Study Problems: A Minibinder Against a LEA Type 2 Family Protein

The target is a LEA type 2 family protein from Flavobacteriales bacterium, and the binder is an 87-residue minibinder.

Target sequence: MAILRASGLPWPATPNRAAFLPALLLPLLLTGCLNYHEVELLGVRDARLTRMDAKGLSAVINVEVNNPNDFRITVTNPDADLYLNDVAIGKAELDSAVVLAPNSTATYAVPLRADFAEGQGVLPLLLGSALSGTMKLGVKGTVEGRARWLRKRFPFEAQHAMNLR
Starting binder sequence, the first parent sequence: QSVVDEFKEQIEELEELMKKSDNKDFQNFIRMLAAFAKELLEQFEKKAKKKKADDDDDDDDETEKEIEENLAKLRKIIRELKERASQ

Folding the sequences together gives this model.
């Protein structure tokens, strides 16, 4: 009746294995919880100017984005340049954050602005557009995507040509 | 004052071109250009009133020159847009 004392003491045979197993599983669980799938910029649907003055310009770029993640991603903090007719006019700023819906492909309005660099005149660029009959808006750089525990930069490159006919 | 009348006339022509077009990009460009032209005209009129009331201020020479240059560029832009629209 001493079979319990013969106690295939499960712990002595495996104390190091038990300690290693929790330690190994903990890093693996953290890695699994950090599962991020890349946000994809699928293309530009449209873009237009919303403000133009001596200080700078504002534009809205409508982009199609795939968010394959099961959580919302807030897009903020651009590190990008805004272009007019392939001329960099200033650093792009967001007028408001863009929230990407989970598990979806949708079109989002991206409200951008840039202040002209000192000495940059807008009228010479517009004269070029009037002469050519086209005007091109562009943005190139990166943006930051944020969620609860995630912060990741991804490329943001878009352009749209207007026909002024 | 004839400059003011010229710009008002040019702005009206831009707005008519916008109304005739169904091109959204052209309409938006003209709208922005007209708004900018109205700001330049307002600056010119403000300057003309101040010069009439306070005629010995030389600080305004560079600003006045900048306004005249901007008006000339705008006039050229408007001319090119009108010519393109007639083609």
């Amino acid at each position: 009746m001493a079979i319990l004392r013969a106690s295939g003491l499960p712990w002595p045979a495996t104390p190091n294995r038990a300690a290693f197993l929790p330690a190994l599983l903990l890093p693996l669980l953290l890695t699994g919880c950090l599962n991020y799938h890349e946000v994809e910029l699928l293309g530009v649907r449209d873009a237009r100017l919303t403000r133009m003055d001596a200080k700078g310009l504002s534009a809205v770029i409508n982009v199609e984005v795939n968010n394959p993640n099961d959580f919302r991603i807030t897009v903020t903090n651009p590190d990008a340049d805004l272009y007019l007719n392939d001329v960099a006019i200033g650093k792009a700023e967001l007028d408001s954050a863009v929230v990407l819906a989970p598990n979806s492909t949708a079109t989002y309005a991206v409200p951008l602005r840039a202040d002209f660099a000192e000495g940059q005149g807008v009228l010479p660029l517009l004269l070029g557009s009037a002469l050519s009959g086209t005007m091109k808006l562009g943005v190139k750089g990166t943006v930051e995507g944020r969620a609860r525990w995630l912060r990741k930069r991804f490329p943001f490159e878009a352009q749209h040509a207007m026909n002024l006919r | 004052q004839s400059v003011v009348d010229e710009f008002k006339e040019q702005i009206e022509e831009l707005e008519e071109l916008m109304k005739k077009s169904d091109n959204k990009d052209f309409q938006n460009f003209i709208r922005m250009l007209a708004a900018f032209a109205k700001e330049l005209l307002e600056q010119f009129e403000k300057k003309a009133k101040k010069k009439k009331a306070d005629d010995d201020d030389d600080d305004d020479d560079e600003t006045e020159k900048e306004i005249e240059e901007n008006l000339a560029k705008l006039r050229k832009i408007i001319r090119e847009l009108k010519e393109r629209a007639s083609q």

Every structure and every binding result below is computed; none has been measured in a laboratory.

1. Problem: Two mutations on the binder's third helix, N70V and I77Q, are made together. One swaps a polar side chain for an apolar one, the other does the reverse. How does the pair compare with the parent sequence?
Solution: The pair is inferior by the score, and the parent sequence stays. N70 touches target L123, while V70 touches target Q120 instead. I77 lies against target L126 and L127; Q77 reaches P124, L127 and L131 and hydrogen-bonds to the backbone of P124. The whole pose shifts, and binder N23 loses its hydrogen bond to the target. A likely reason is that a polar glutamine suits this leucine-rich surface poorly.

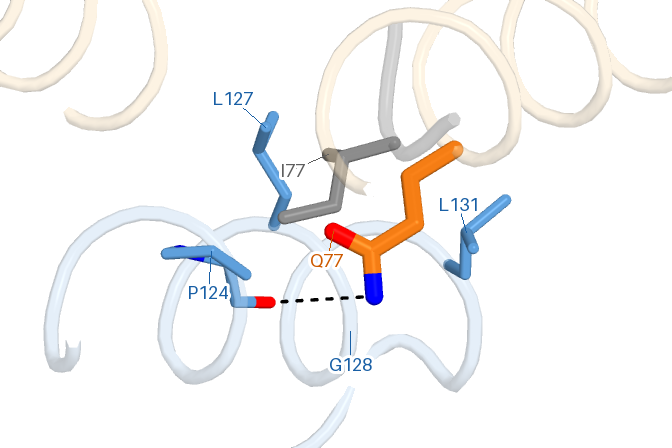
I77Q, with the old side chain in gray, the new one in orange and target residues P124, L127, G128 and L131 in blue; the old binder is laid onto the new pose. Throughout, dashed lines are the polar contacts of just the one model drawn; the description keeps to bonds found in a majority of the models.

2. Problem: N28G strips the side chain from a position on the second helix, and E80M replaces a charged residue on the third helix with a long apolar one. What does the step do to predicted affinity?
Solution: Predicted affinity is lower, so neither mutation is kept. N28 hydrogen-bonds to the backbone of target L49, and G28 has no side chain to do so. M80 touches target A130 and L131, just as E80 does. The lost hydrogen bond may explain the drop, but the two mutations are not tested apart.

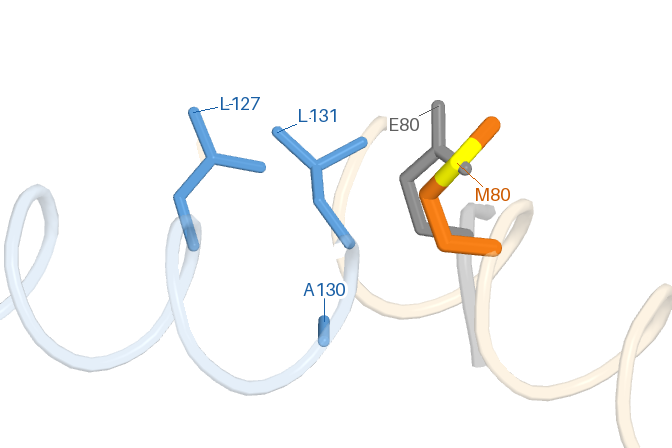
E80M beside target residues L127, A130 and L131.

3. Problem: F29D puts a negative charge in place of an aromatic ring on the second helix, and I77W puts a large aromatic on the third. Does the design hold up?
Solution: It is far inferior by the score, and the parent sequence is unchanged. F29 sits against target L126, M135 and L164, and I77 against L126 and L127. With both changed, the model yields no pose that can be trusted, so the new contacts cannot be read. A charged aspartate facing apolar target residues is a plausible cause, though I77W may contribute.

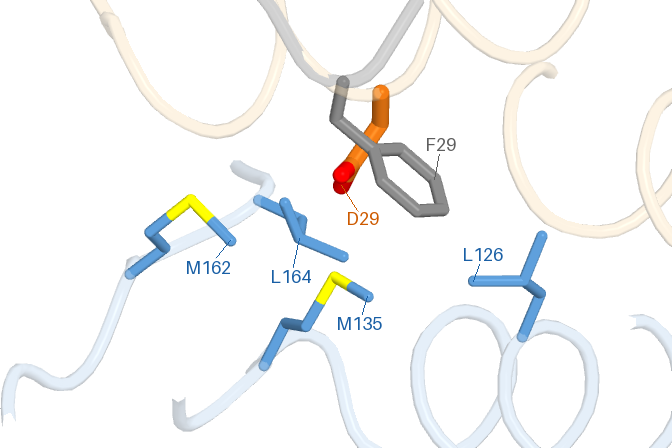
F29D beside target residues L126, M135, M162 and L164, with the variant laid onto the earlier design's pose.

4. Problem: The same phenylalanine now becomes glutamate, F29E, while E39T removes a charge further along the second helix. Is a longer acid easier to accommodate?
Solution: Predicted affinity is much lower, and the step is dropped. The contacts of F29 with target L126, M135 and L164 have no dependable replacement, because the pose is again uncertain. E39 has only a marginal contact with target D53, so its loss looks like the smaller change. The inference is that charge fits badly at position 29, whatever the length of the side chain.

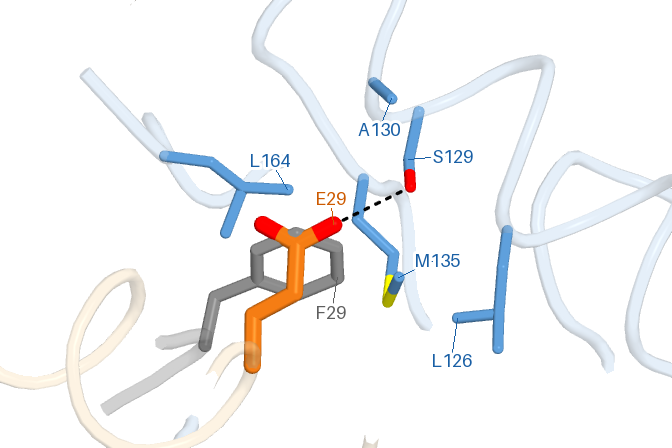
F29E beside target residues L126, S129, A130, M135 and L164.

5. Problem: N23V makes a loop residue apolar, and E80D shortens an acid on the third helix. Which way does the score move?
Solution: This step is inferior by the score and is not carried forward. N23 hydrogen-bonds to the backbone of target N163; V23 cannot, and rests against target R165 instead. Binder D25 picks up a hydrogen bond to the N163 backbone, which evidently does not rescue the design. D80 keeps E80's contacts with target A130 and L131. Losing the polar side chain at 23 may be the cause, but the pairing leaves this open.

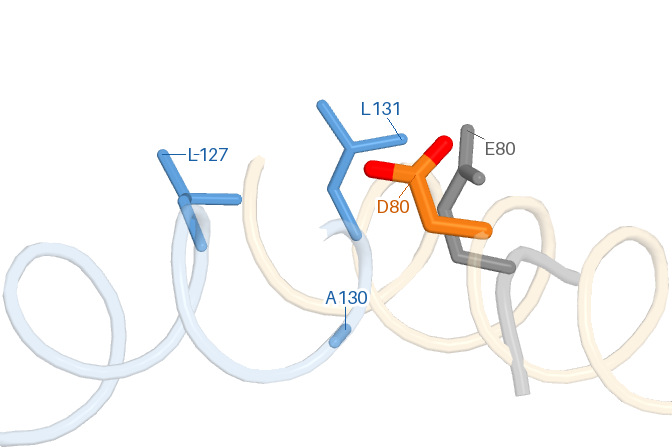
E80D beside target residues L127, A130 and L131.

6. Problem: Two phenylalanines on the second helix change at once: F29W enlarges one aromatic, and F36L turns the other into a smaller aliphatic. Does the parent sequence still lead?
Solution: The two designs are level by the score, so the parent sequence stays. W29 keeps the contacts with target L126, M135 and L164 and adds S129 and A130. L36 keeps target D53 and L123 but gives up A54 and V122. Gains at one position may offset losses at the other, which fits the difference in side-chain size.

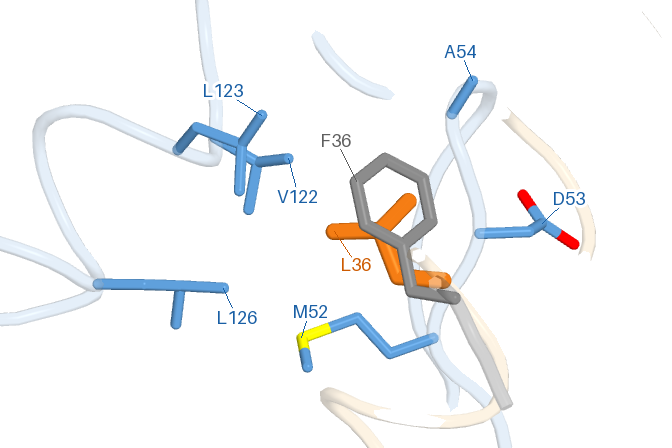
F36L beside target residues M52, D53, A54, V122, L123 and L126.

7. Problem: D25N neutralizes an acid on the second helix, and F36K replaces an aromatic ring with a flexible, positively charged chain. What happens to predicted affinity?
Solution: It barely moves, and the mutations are not adopted. N25 stays against target M162, as D25 does. K36 retains only target L123 from a set that included D53, A54 and V122, and binder M32 loses its contact with target T50. The contacts alone would suggest a loss, and they do not explain why none appears.

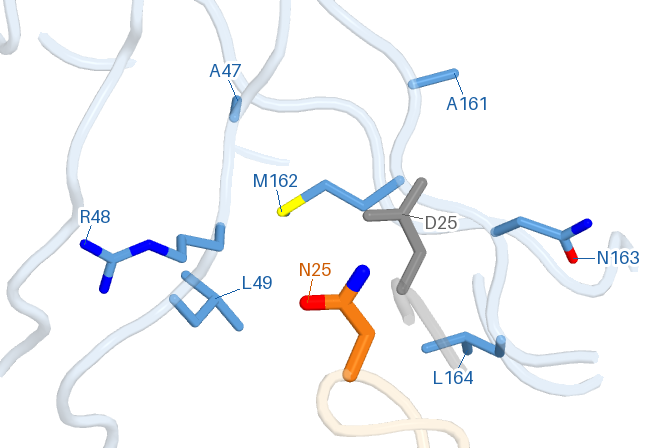
D25N beside target residues A47, R48, L49, A161, M162, N163 and L164.

8. Problem: F29Q and E39Q place two neutral, polar glutamines on the second helix. If position 29 carries no charge, is a polar residue accepted there?
Solution: No; the design is far inferior by the score, and the parent sequence remains. F29's contacts with target L126, M135 and L164 are not replaced by anything the model can place reliably. E39, which only grazes target D53, loses its charge in the same step. Polarity at position 29, even without charge, seems ill-suited to its apolar neighbours.

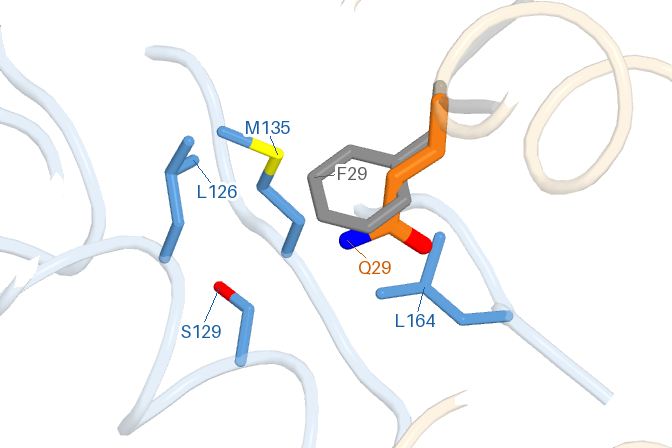
F29Q beside target residues L126, S129, M135 and L164, with the variant laid onto the earlier design's pose.

9. Problem: M32L exchanges one apolar side chain for another on the second helix, and E80A trims an acid on the third helix to a methyl group. How does this pair fare?
Solution: It is superior by the score, and M32L and E80A both enter the parent sequence. L32 touches the same target residues as M32: L49, T50, R51 and M52. A80 still meets target A130 and L131, and binder R84 gains a hydrogen bond to the backbone of target S132. Removing a charge beside apolar A130 and L131 may help, but the gain belongs to the pair.

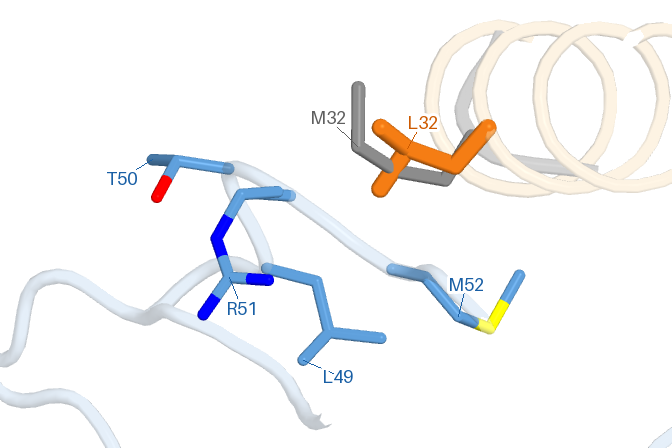
M32L beside target residues L49, T50, R51 and M52.

10. Problem: The two positions just changed are changed again. L32K introduces a positive charge, and A80D a negative one. Does the new parent sequence lose its lead?
Solution: By the score there is no real difference, so L32 and A80 stay. K32 keeps target L49, T50 and M52, loses R51, and hydrogen-bonds to the backbone of T50. D80 holds the contacts with target A130 and L131, while binder N28 gains contacts with R48 and L49. The new polar contacts may compensate for the lost apolar side chain at 32.

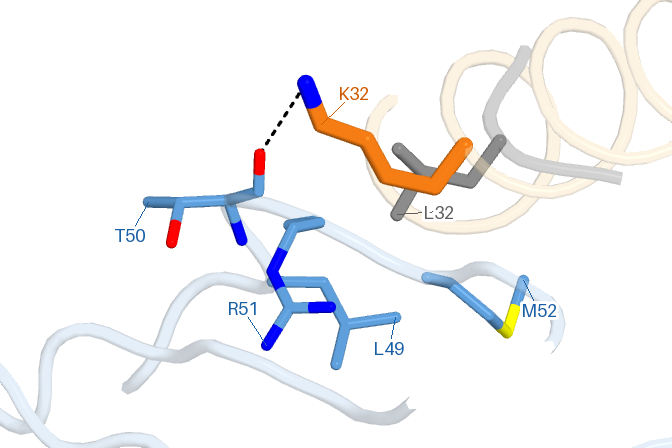
L32K beside target residues L49, T50, R51 and M52.

11. Problem: R84H is made alone, near the end of the third helix, replacing a long, charged side chain with a shorter ring. Is the arginine needed?
Solution: Apparently not, since predicted affinity is about the same; the parent sequence nevertheless keeps R84. The arginine hydrogen-bonds to the backbone of target A130, L131 and S132 and touches G133, but it also lies near the like-charged R165. H84 makes only slight contact with A130, L131, G133 and R165. Easing the repulsion from R165 may balance the lost hydrogen bonds.

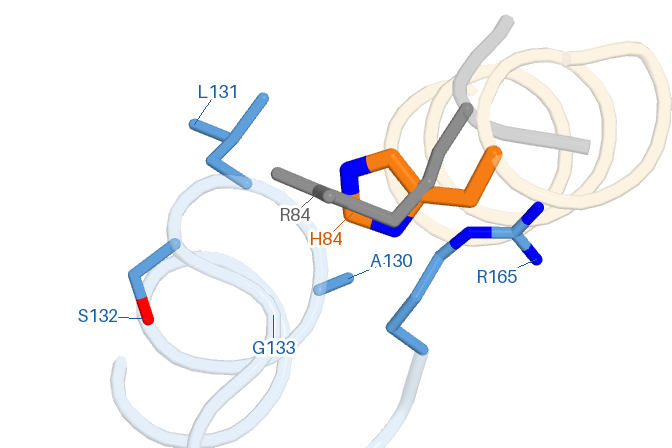
R84H beside target residues A130, L131, S132, G133 and R165.

12. Problem: D25L makes a second-helix position apolar, and K73D reverses a charge on the third helix. What is the verdict?
Solution: The step is inferior by the score, and both mutations are discarded. D25 sits against target M162; L25 has only faint contact with D46, A47 and M162. D73 still touches target L123 and P124, as K73 does. The weaker contact at 25 is one possible reason, but the pair does not show which mutation does the harm.

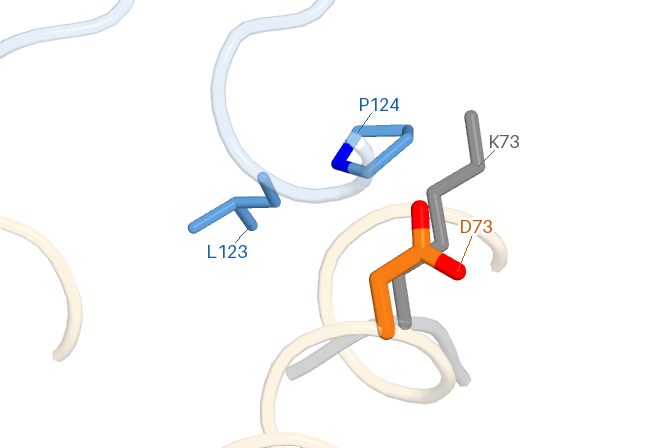
K73D beside target residues L123 and P124.

13. Problem: R84N, again a single mutation, offers a short, neutral, polar side chain at the same third-helix position. Does it beat the arginine?
Solution: It neither beats it nor falls behind, so R84 stays for now. N84 keeps one hydrogen bond, to the backbone of target A130, and loses those to L131 and S132. Elsewhere, binder N23 gains a hydrogen bond to the backbone of R165, and E39 touches target D53. As with histidine, losing the like charge near R165 may offset the lost bonds.

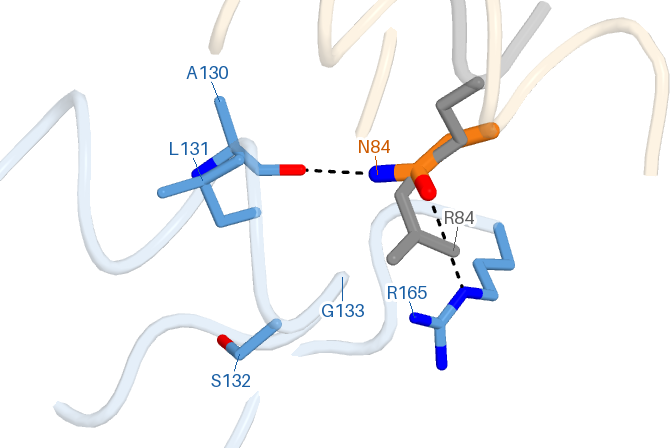
R84N beside target residues A130, L131, S132, G133 and R165.

14. Problem: Two tyrosines arrive together: L40Y on the second helix and K73Y on the third. What do they do to the score?
Solution: The design is superior by the score, and both tyrosines join the parent sequence. Neither L40 nor Y40 has a steady contact with the target. Y73 keeps K73's contacts with target L123 and P124 and adds L127. A broad aromatic ring plausibly suits this apolar patch better than a charged lysine, though the contribution of L40Y is not isolated.

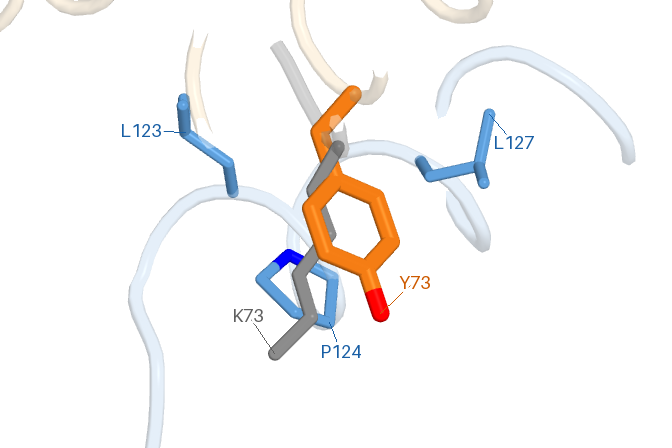
K73Y beside target residues L123, P124 and L127.

15. Problem: F29L keeps position 29 apolar but removes the ring, and E39I swaps an acid for an aliphatic side chain. Is being apolar enough?
Solution: Not in this pair: predicted affinity is much lower, and the parent sequence stands. F29 touches target L126, S129, M135 and L164, whereas L29 keeps only L126. E39 lies near the like-charged target D53, and I39 has no steady contact. Leucine is probably too small to fill the space of the phenylalanine ring.

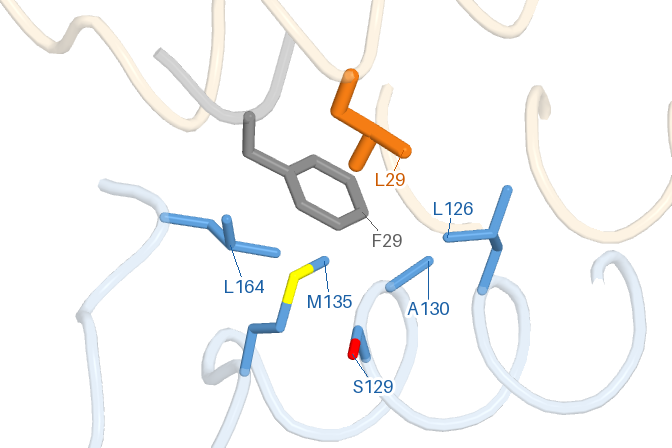
F29L beside target residues L126, S129, A130, M135 and L164.

16. Problem: R84L, made alone, tries an apolar side chain where arginine still sits. How does it compare?
Solution: Predicted affinity is higher, and R84L is carried forward. The mutation gives up the hydrogen bonds to the backbone of target A130, L131 and S132. In exchange, L84 lies against A130, G133 and R165, and binder F29 gains contact with A130. Since histidine and asparagine bring no gain here, the benefit seems to come from an apolar side chain rather than just from losing the charge.

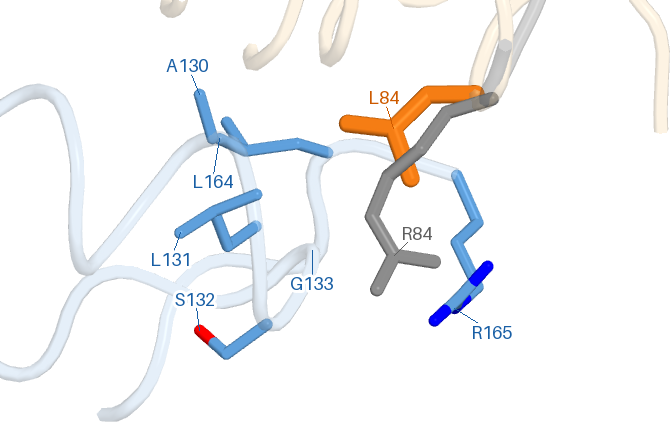
R84L beside target residues A130, L131, S132, G133, L164 and R165.

17. Problem: On the second helix, D25N removes a negative charge while N28E adds one. Does the exchange matter?
Solution: Hardly; the score is about level, and the parent sequence is kept. N25 trades D25's contact with target M162 for a hydrogen bond to the backbone of N163. E28 loses N28's hydrogen bond to the backbone of L49 and has no steady contact. One hydrogen bond gained for one lost may account for the balance.

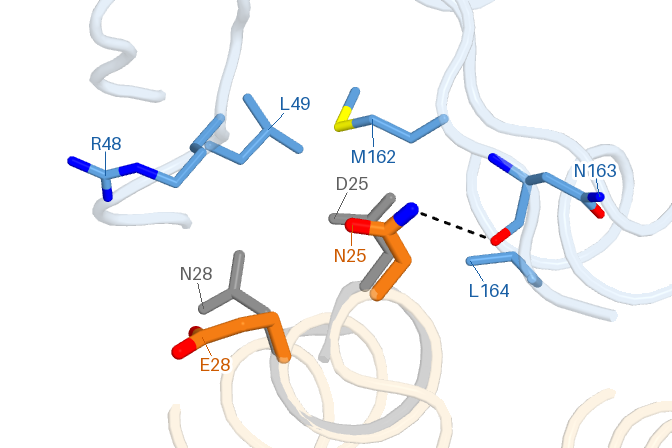
D25N and N28E beside target residues R48, L49, M162, N163 and L164.

18. Problem: A35S, a single mutation on the second helix, adds one hydroxyl group. Is there any effect?
Solution: None to speak of, by the score, and A35 remains. Neither alanine nor serine has a steady contact with the target here; the only change noted is that binder L32 touches target T50. A small change away from the target would be expected to matter little.

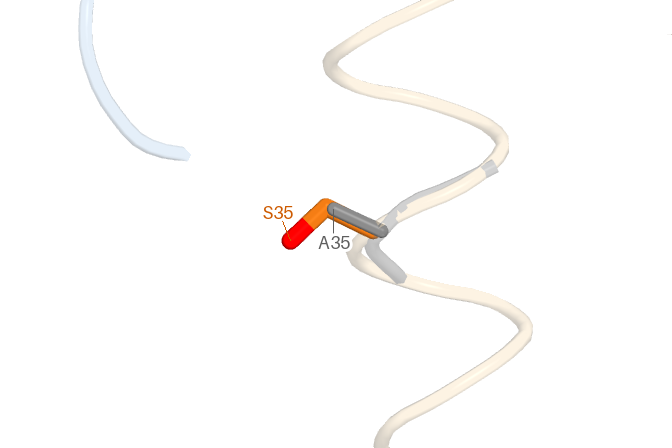
A35S, with no target residue close enough to be drawn.

The best design overall is therefore the parent sequence left by step 16. It carries M32L, L40Y, K73Y, E80A and R84L, and is far superior to the starting design by the score.

Final binder sequence: QSVVDEFKEQIEELEELMKKSDNKDFQNFIRLLAAFAKEYLEQFEKKAKKKKADDDDDDDDETEKEIEENLAYLRKIIRALKELASQ

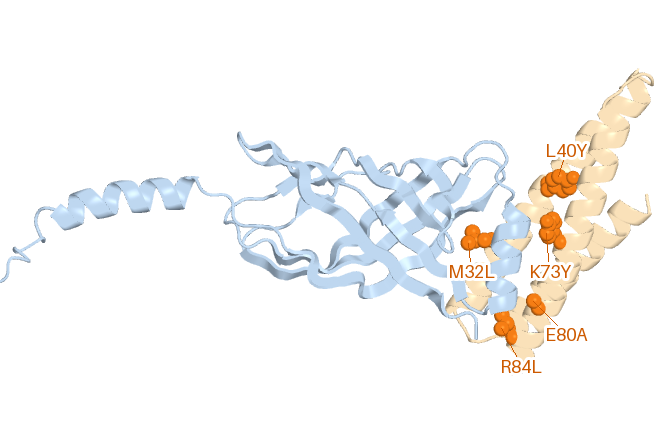
The whole final complex, with the target in pale blue, the binder in pale orange and the side chains that differ from the start as orange spheres.

What does this target want from a binder? The predictions favor an apolar face built from the second and third helices, set against target L123, L126, L127, A130, M135 and L164. Position 29 matters most: it calls for a large aromatic. Phenylalanine serves well and tryptophan is tolerated, while acids, glutamine and leucine all go with large losses, although each is tested beside another mutation. Position 36 is more forgiving, as leucine and lysine both appear in pairs that hold level.

On the third helix, the predictions favor leucine at 84, the clearest lesson because every mutation there is tested alone. Tyrosine at 73 and alanine at 80 appear in improved pairs, so their own shares are uncertain; aspartate at 80 occurs in one inferior pair and one level pair. Isoleucine at 77 is best left alone, since both pairs that alter it lose.

At the edges, asparagine at 23 and 28 can hydrogen-bond to the target's backbone. The pair that loses N23 is inferior, but N28 can become glutamate in a level pair, so its bond is not clearly essential. Above all, the predictions advise against placing charged or polar side chains at position 29, and against trading its ring for a smaller side chain.